# Shaping a minibinder against a bacterial peroxiredoxin

The binder covers a patch of a bacterial thioredoxin-dependent peroxiredoxin, a peroxide-reducing enzyme, where the start of a helix lies among charged loops and strands bearing aromatic side chains.

Target sequence: MPLKPGDPAPDFSLPDGNGNPVNLKDFRGKWVVLYFYPRDNTPGCTTEACGFRDAYADYEASDVVVLGVSTDDAKSHTKFTTKYNLPFPLLTDADGAVSTAYESYGLKKFMGKEYMGISRNTFLIDPDGKIAKVYLKVKPDNHAAQILEDLAALRA

The starting design, a helical minibinder of 68 residues: NSEEERRRRRRRLKEMKNILLDAIDDLEEYMRKMGGDDSEEMRRLKAILKILMAMLEEVEEMLAALSQ

Computed backbone of the complex, before any changes:
Amino acid sequence: MPLKPGDPAPDFSLPDGNGNPVNLKDFRGKWVVLYFYPRDNTPGCTTEACGFRDAYADYEASDVVVLGVSTDDAKSHTKFTTKYNLPFPLLTDADGAVSTAYESYGLKKFMGKEYMGISRNTFLIDPDGKIAKVYLKVKPDNHAAQILEDLAALRA
Amino acid sequence: NSEEERRRRRRRLKEMKNILLDAIDDLEEYMRKMGGDDSEEMRRLKAILKILMAMLEEVEEMLAALSQ
């Protein structure tokens, strides 16, 4: 069954750019924006990440955690974070297992060629660790702002 | 009216921008999976990428012009 609002968010422990484990369970009591993106430094992924950066003061003021996940390694994440001044962690899902559990890793097709990769999906997780909203096939522009609007509506 | 027409054009351009961003991301991801060789296919993909990037730049310029 696809993940839906009310479902427990699949648990994980993934390394950040410094190799330190980041555990989903440590964020109980806070809202979590968990976003999956295909690859560091591409224009769409950069637009999306910078959108979260530009909105970060609002996320921080609302006590919301932002976590990005891709299969890129910690070195790539550190370069991406530094280049664009990203104030939130980018986590490495090297084997795609967590992305798979979030139904965000699978067969992709480009110009008739097939390859495995991450789909651009976002999961809003409530303070009890349950899925509150699912965003599939996310368009990079304006995504961070849209989540803030949705979050405001959910908390009202 | 011309204000409604500007909003419709802005919306269409933003949709095009997102389509281009997705296409460029998919192309670059595919090129990475191919291993980055300097093959004839890789050269062709780089040429397509250049075209997509130019289209993205033009769409972004059009959006900026609508904002003044």
């Amino acid at each position: 069954m696809p993940l839906k609002p009310g479902d427990p968010a699949p648990d994980f422990s993934l390394p950040d750019g410094n190799g330190n484990p980041v555990n989903l369970k440590d964020f109980r009591g806070k809202w979590v924006v968990l976003y999956f993106y295909p690859r560091d430094n591409t224009p769409g992924c950069t637009t999306e990440a910078c959108g979260f950066r530009d909105a970060y003061a609002d996320y921080e003021a609302s006590d919301v955690v932002v976590l990005g996940v891709s299969t890129d390694d910690a070195k790539s994440h550190t370069k991406f974070t530094t280049k664009y001044n990203l104030p939130f962690p980018l986590l490495t899902d090297a084997d795609g297992a967590v992305s798979t559990a979030y139904e965000s890793y699978g067969l992709k097709k480009f110009m008739g060629k097939e390859y495995m990769g991450i789909s651009r999906n976002t999961f809003l997780i409530d303070p009890d660790g349950k899925i509150a909203k699912v965003y599939l096939k996310v368009k990079p522009d304006n995504h961070a702002a849209q989540i803030l609007e949705d979050l405001a509506a959910l908390r009202a | 009216n011309s204000e409604e027409e500007r909003r419709r054009r802005r919306r269409r351009l933003k949709e095009m921008k997102n389509i281009l961003l997705d296409a460029i991301d998919d192309l670059e991801e595919y090129m990475r999976k191919m291993g980055g060789d300097d093959s004839e296919e890789m050269r062709r993909l780089k040429a397509i990428l250049k075209i997509l990037m130019a289209m993205l730049e033009e769409v972004e310029e059009m959006l900026a012009a609508l904002s003044q």

All structures and effects described here are predictions from a structural model, plausible but untested by experiment. Each mutant is compared with the parent sequence, meaning the best design so far. Swaps are always in the binder.

## 1. D25→V/D26→W

On the binder's first helix, D25 hydrogen-bonds to target T42 and the backbone of G44 and C45, and forms a salt bridge with R120. Binder D26 pairs with target K108 and rests against F110. Should we expect D25→V/D26→W to boost binding?

No, a steep decline is predicted. The mutant cannot be placed reliably on the target. Losing two charged anchors is a plausible cause, though their shares cannot be separated.

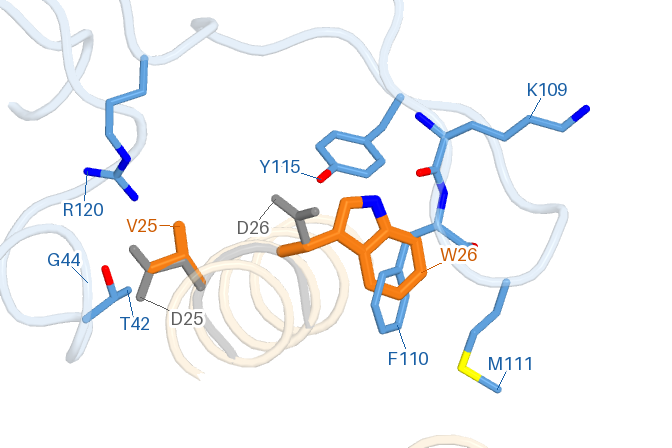
D25→V/D26→W laid onto the parent's pose, with old side chains gray, new ones orange, and target residues including T42, F110 and R120 blue. Here and below, any dashes link polar atoms that lie close in one sampled model; only those that persist from model to model count as bonds in the text.

## 2. D25→L/E29→W

Binder D25 holds the start of the target helix, while E29 pairs with target K108 and hydrogen-bonds to Y115. Would the D25→L/E29→W mutant lose grip?

Yes, its grip is expected to loosen. No dependable bound arrangement emerges, perhaps because neither hydrophobic replacement can reproduce the bonds of a carboxylate.

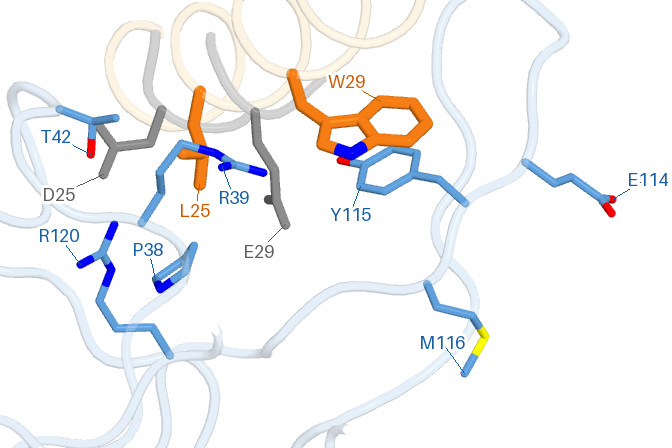
D25→L/E29→W with target R39, T42, Y115 and R120.

## 3. D25→M

Here only D25 changes, the binder's link to target T42, G44, C45 and R120. Could you say whether D25→M is favourable for binding?

It is predicted to be unfavourable, and the binder's placement is again uncertain. This swap isolates position 25, suggesting that a flexible, uncharged chain is a poor substitute for a carboxylate facing backbone amides and an arginine.

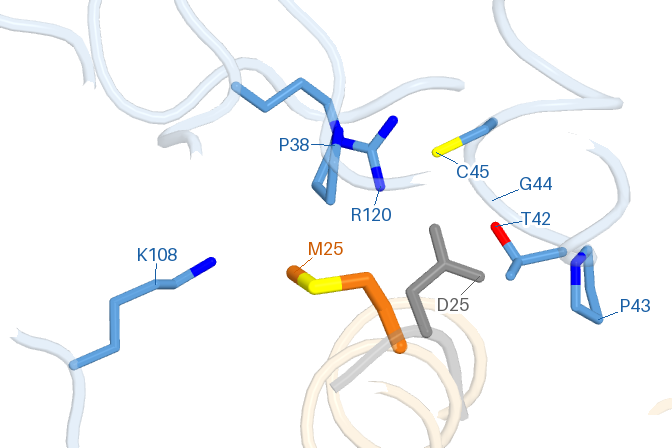
D25→M with target T42, G44, C45 and R120.

## 4. Y30→V/K33→H

Late in the binder's first helix, Y30 lies against target F110, K113 and Y115. Binder K33 touches Y115 and hydrogen-bonds to the backbone of target M116. Is Y30→V/K33→H an upgrade?

Yes, a large predicted upgrade, and both swaps enter the parent sequence. V30 keeps the tyrosine's partners, and H33 stays on Y115 without the backbone bond. Binder E29 trades its bonds to target K108 and Y115 for a salt bridge with R39. More compact side chains may fit better against the strands, but neither swap can be credited alone.

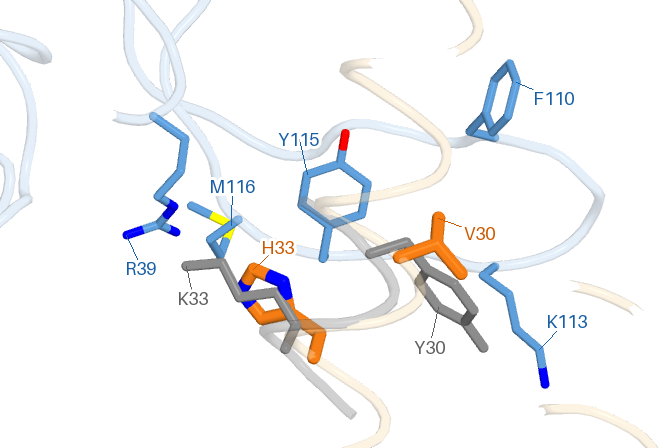
Y30→V/K33→H with target F110, K113, Y115 and M116.

## 5. K14→R

Earlier in the same helix, binder K14 only grazes D141 in a target loop. Should we expect K14→R to boost binding?

Yes, a boost is predicted, and the swap is kept. R14 forms a salt bridge with D141, and binder N18 now packs against that residue too. Arginine's longer reach and broad charged tip probably engage the carboxylate more readily.

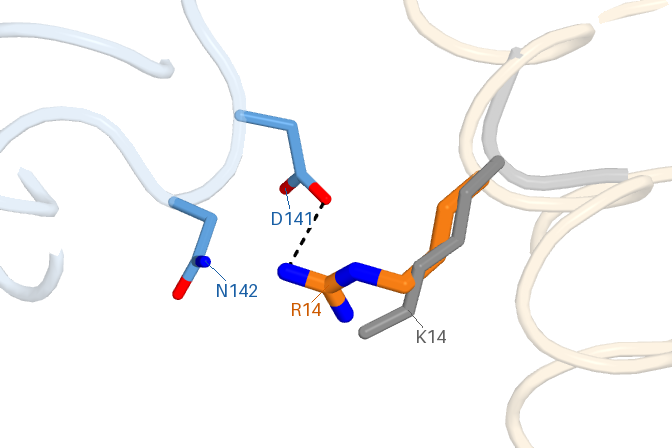
K14→R with target D141 and N142.

## 6. L27→I/E29→M/M62→Q

Binder L27 touches target F110, and E29 pairs with target R39 while leaning on Y115. M62, on the binder's second helix, has no lasting target contact. Would L27→I/E29→M/M62→Q loosen the grip?

Yes, the modelled grip loosens greatly. I27 and M29 keep the same neighbours and Q62 stays off the target, but the salt bridge is gone. Binder D25 also loses its packing on target T42 and its bond to C45. The missing charge may be responsible, although the other swaps could disturb the binder's own fold.

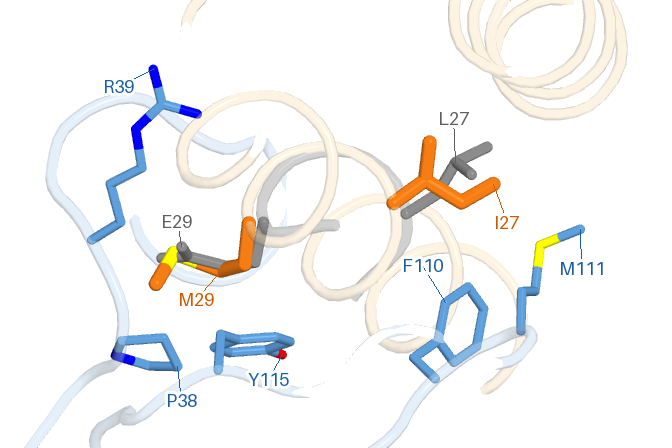
L27→I/E29→M with target R39, F110 and Y115.

## 7. D25→V/H33→M

Binder D25 still makes its polar network around target G44, and H33 rests on target Y115. Would you call D25→V/H33→M favourable for binding?

The prediction is neutral, so the parent sequence stays. V25 packs against target P38 and T42, and M33 against K113. Binder D26 gains a hydrogen bond to Y115 and L56 reaches target P43, while binder N18 and L21 lose contact with target D141 and T47, respectively. The new contacts may offset the lost ones, so D25 appears replaceable in some settings.

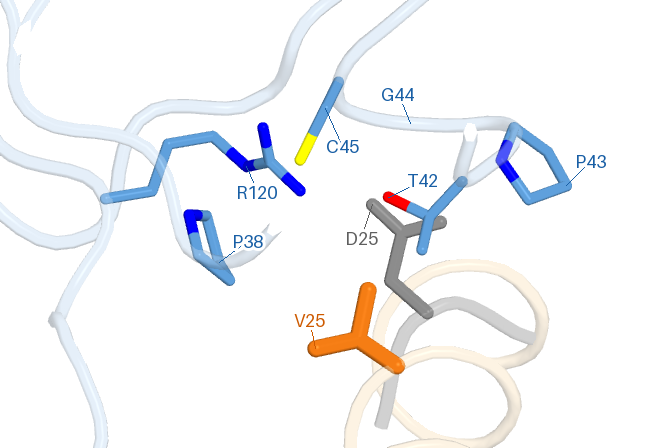
D25→V with target P38, T42, G44 and R120.

## 8. R32→Y

Binder R32 lies against target R39, bringing two positive charges close together. Is R32→Y an upgrade?

No, it is modelled as more of a sidegrade and is not kept. Y32 packs against R39, and binder E29 picks up target P38. Removing the repulsion seems to be worth little by itself, perhaps because water already screens the charges.

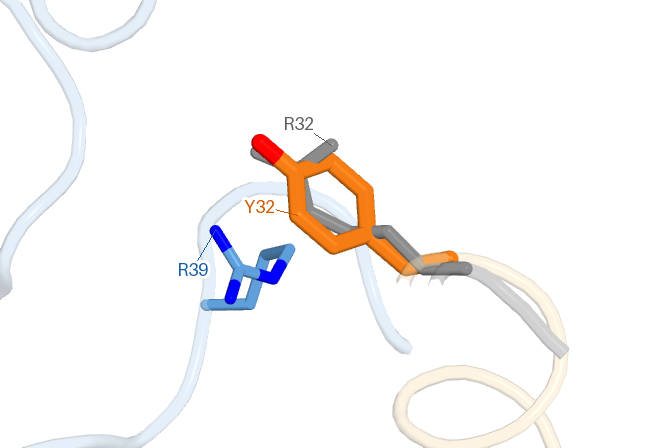
R32→Y with target R39.

## 9. K17→N/D25→I

Binder K17 forms a salt bridge with target D141, and D25 bonds to target T42, G44, C45 and R120. Should we expect K17→N/D25→I to boost binding?

No, expect a decline. N17 makes no lasting target contact, and I25 sits against target P38 and T42. The surrounding contacts shift just as in mutant 7, so the lost K17 bridge is a reasonable suspect, though the two mutants also differ at positions 25 and 33.

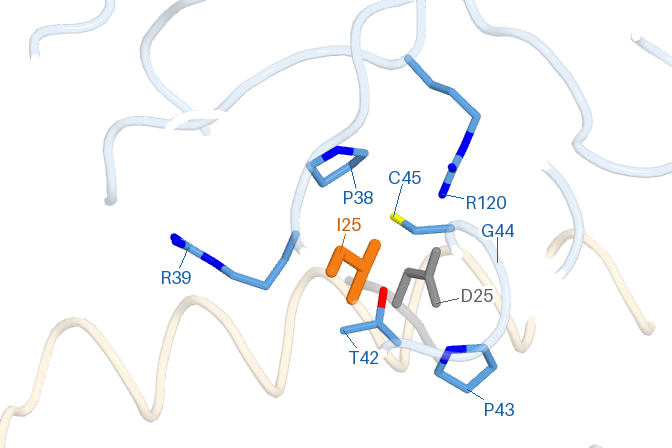
D25→I with target P38, T42, G44 and R120.

## 10. E28→L/R32→Y/S67→D

Binder E28 touches target T42, R32 sits beside target R39, and S67, near the binder's end, is off the interface. Would E28→L/R32→Y/S67→D cost the binder some grip?

No, its grip is predicted to tighten, and all three swaps are carried forward. L28 lies against T42 and Y32 against R39, while D67 makes no steady contact. Binder D25 stops packing on T42 but keeps its hydrogen bond. Leucine may suit the threonine's methyl group better than glutamate does. Since R32→Y alone is neutral, the gain probably needs at least one of the other swaps.

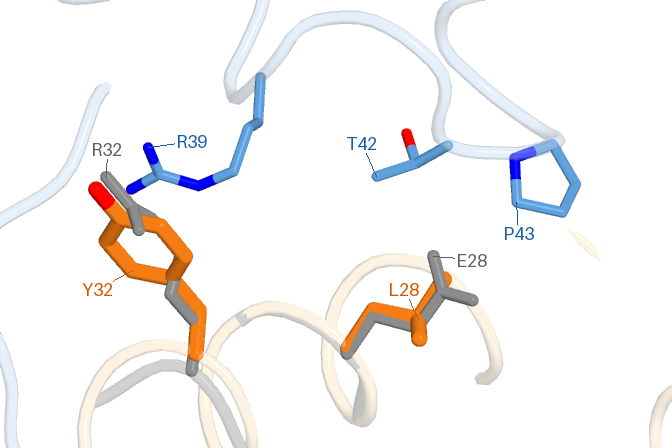
E28→L/R32→Y with target R39, T42 and P43.

## 11. D38→N

D38 lies in the loop between the binder's helices, with no regular partner on the target. Could you say whether D38→N favours binding?

It is predicted to be neither favourable nor harmful, and is left behind. N38 also stays clear of the target, which probably explains why removing the charge matters so little.

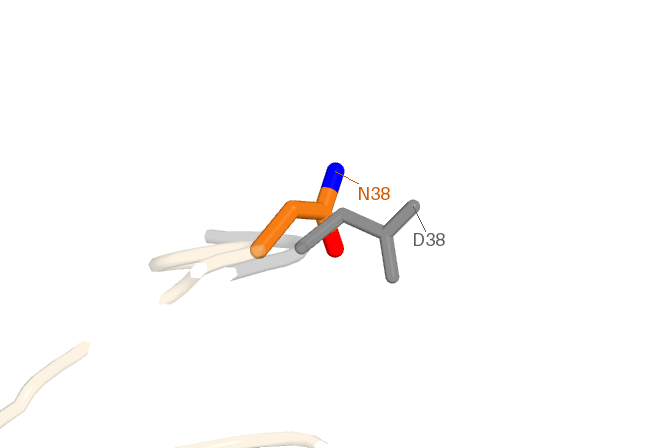
D38→N, with no target residue near enough to be drawn.

## 12. R14→N/D26→V/E29→W

Binder R14 pairs with target D141, and D26 touches target F110. Binder E29 bridges to target R39 while resting on P38 and Y115. Is R14→N/D26→V/E29→W an upgrade?

No, it is a severe predicted downgrade. The mutant's position is too uncertain for new contacts to be read. Removing salt bridges at both ends of the interface may unseat the helix, and the bulky tryptophan could add to the trouble.

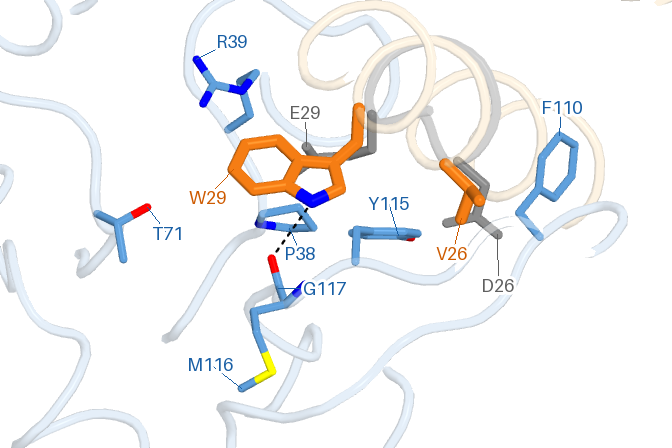
D26→V/E29→W with target P38, R39, F110 and Y115.

## 13. L28→D

Binder L28 rests against T42, in the target loop that also carries R39. Should we expect L28→D to boost binding?

No, a decline is predicted. D28 still touches T42 and even forms a salt bridge with R39, but binder E29 leaves R39 and resumes its bonds to target K108 and Y115. The new bridge thus appears to displace an existing one, while the leucine's nonpolar surface is lost.

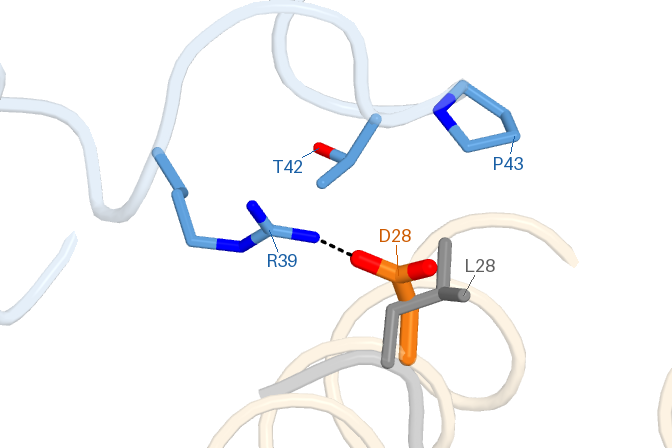
L28→D with target R39, T42 and P43.

## 14. A23→T

Midway along the first helix, binder A23 only brushes target F110. Would the A23→T mutant lose grip?

No, its modelled grip stays about the same, and the parent sequence is retained. T23 does pack against F110, but the added contact may be too marginal to count, or be offset by threonine's poorer fit in a helix.

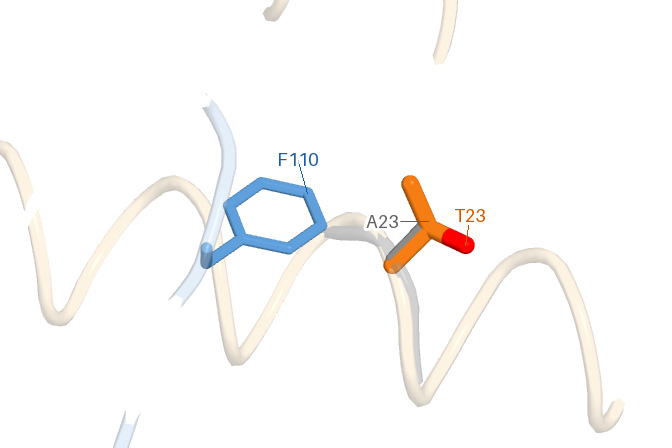
A23→T with target F110.

## 15. A23→T/D67→N

Binder A23 is at the fringe of target F110, and D67 has no steady partner on the target. Would you judge A23→T/D67→N favourable for binding?

The computed effect is neutral, and neither swap is kept. This time T23 hardly reaches F110, suggesting that its contact is tenuous. N67 stays off the target, so the charge there seems unimportant.

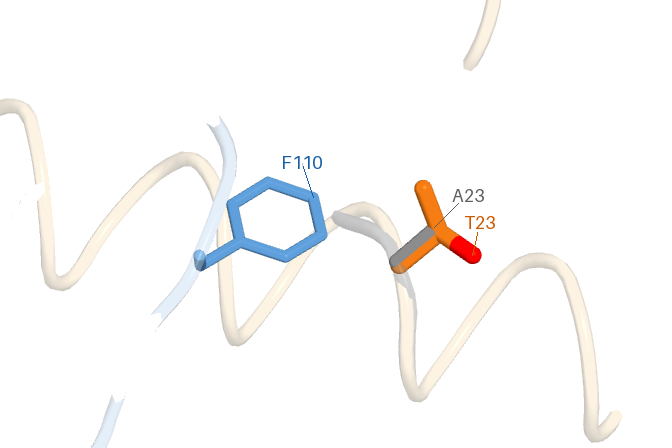
A23→T in the double mutant, with target F110.

## 16. N18→W/H33→F

Binder N18 packs against target K139 and D141 and hydrogen-bonds to the D141 backbone. Binder H33 touches target Y115. Is N18→W/H33→F an upgrade?

No, the prediction is a downgrade. Both new rings keep the old neighbours, but the backbone bond disappears. Binder K17 also loses its packing on D141, and L21 its contact with target T47. Tryptophan may be too bulky beside this loop, though F33 could share the blame.

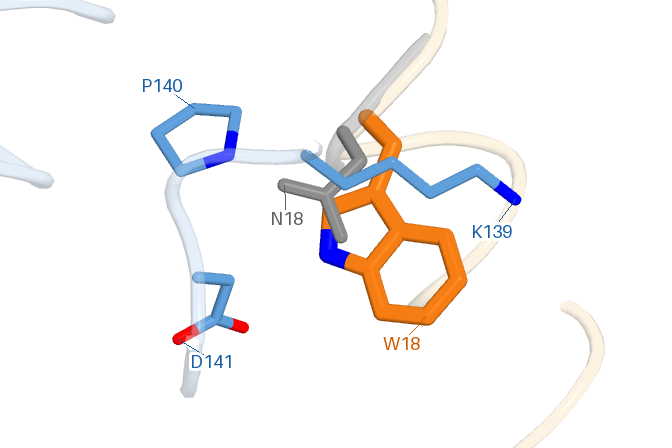
N18→W with target K139, P140 and D141.

## 17. D22→I

On the first helix, binder D22 forms a salt bridge with target K139. Should we expect D22→I to boost binding?

Yes, a boost is predicted, and the swap is kept. I22 packs against both K139 and the neighbouring P140. Covering the lysine's hydrocarbon stem and the proline ring is probably worth more here than a charge pair that competes with water.

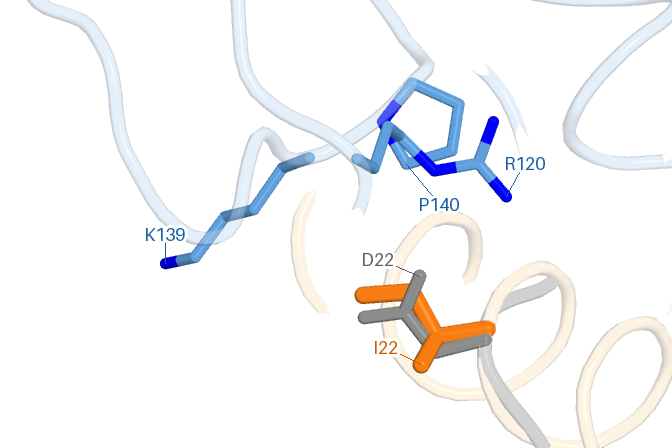
D22→I with target R120, K139 and P140.

## What this target wants from a binder

Mutant 17 is the best design overall and is predicted to be far better than the start. It carries K14→R/D22→I/E28→L/Y30→V/R32→Y/K33→H/S67→D.

Final sequence: NSEEERRRRRRRLREMKNILLIAIDDLLEVMYHMGGDDSEEMRRLKAILKILMAMLEEVEEMLAALDQ

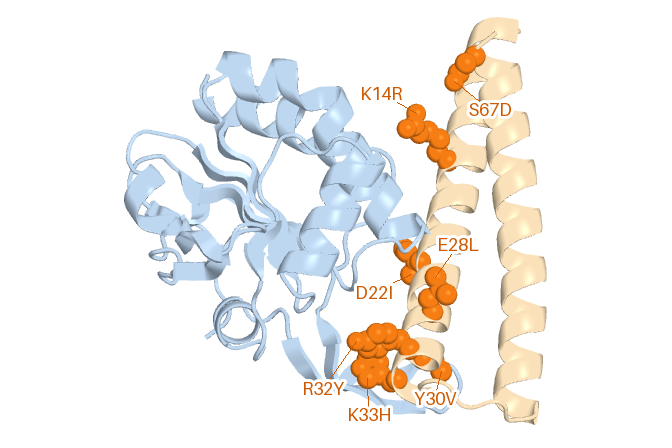
The whole final complex, with the target pale blue, the binder pale orange, and side chains that differ from the start as orange spheres.

The predictions favour one long helix with polar anchors spaced along it. At one end, binder R14 and K17 offer positive charge to target D141, while the small amide of N18 bonds to its backbone. In the middle, binder D25 meets target T42, G44, C45 and R120. At the other end, binder E29 pairs with target R39.

Between these anchors, the predictions favour nonpolar packing. Binder L21, I24 and M53 gather around target P43, I22 covers target K139 and P140, and L28 rests on target T42. Binder D26, L27, V30 and H33 face the strands carrying target F110 and Y115, with the compact V30 and H33 favoured as a pair.

The predictions argue against aspartate at 28 and against hydrophobic replacements for D25, which at best break even. Mutants that strip the charge from 14, 17 or 29, or put tryptophan at 18, also fare worse, although each of those swaps comes with others. The swaps tried at 23 and 38, and asparagine at 67, make little difference. A salt bridge is best judged by its setting: adding one at 14 improves predicted binding, but so does trading one for packing at 22.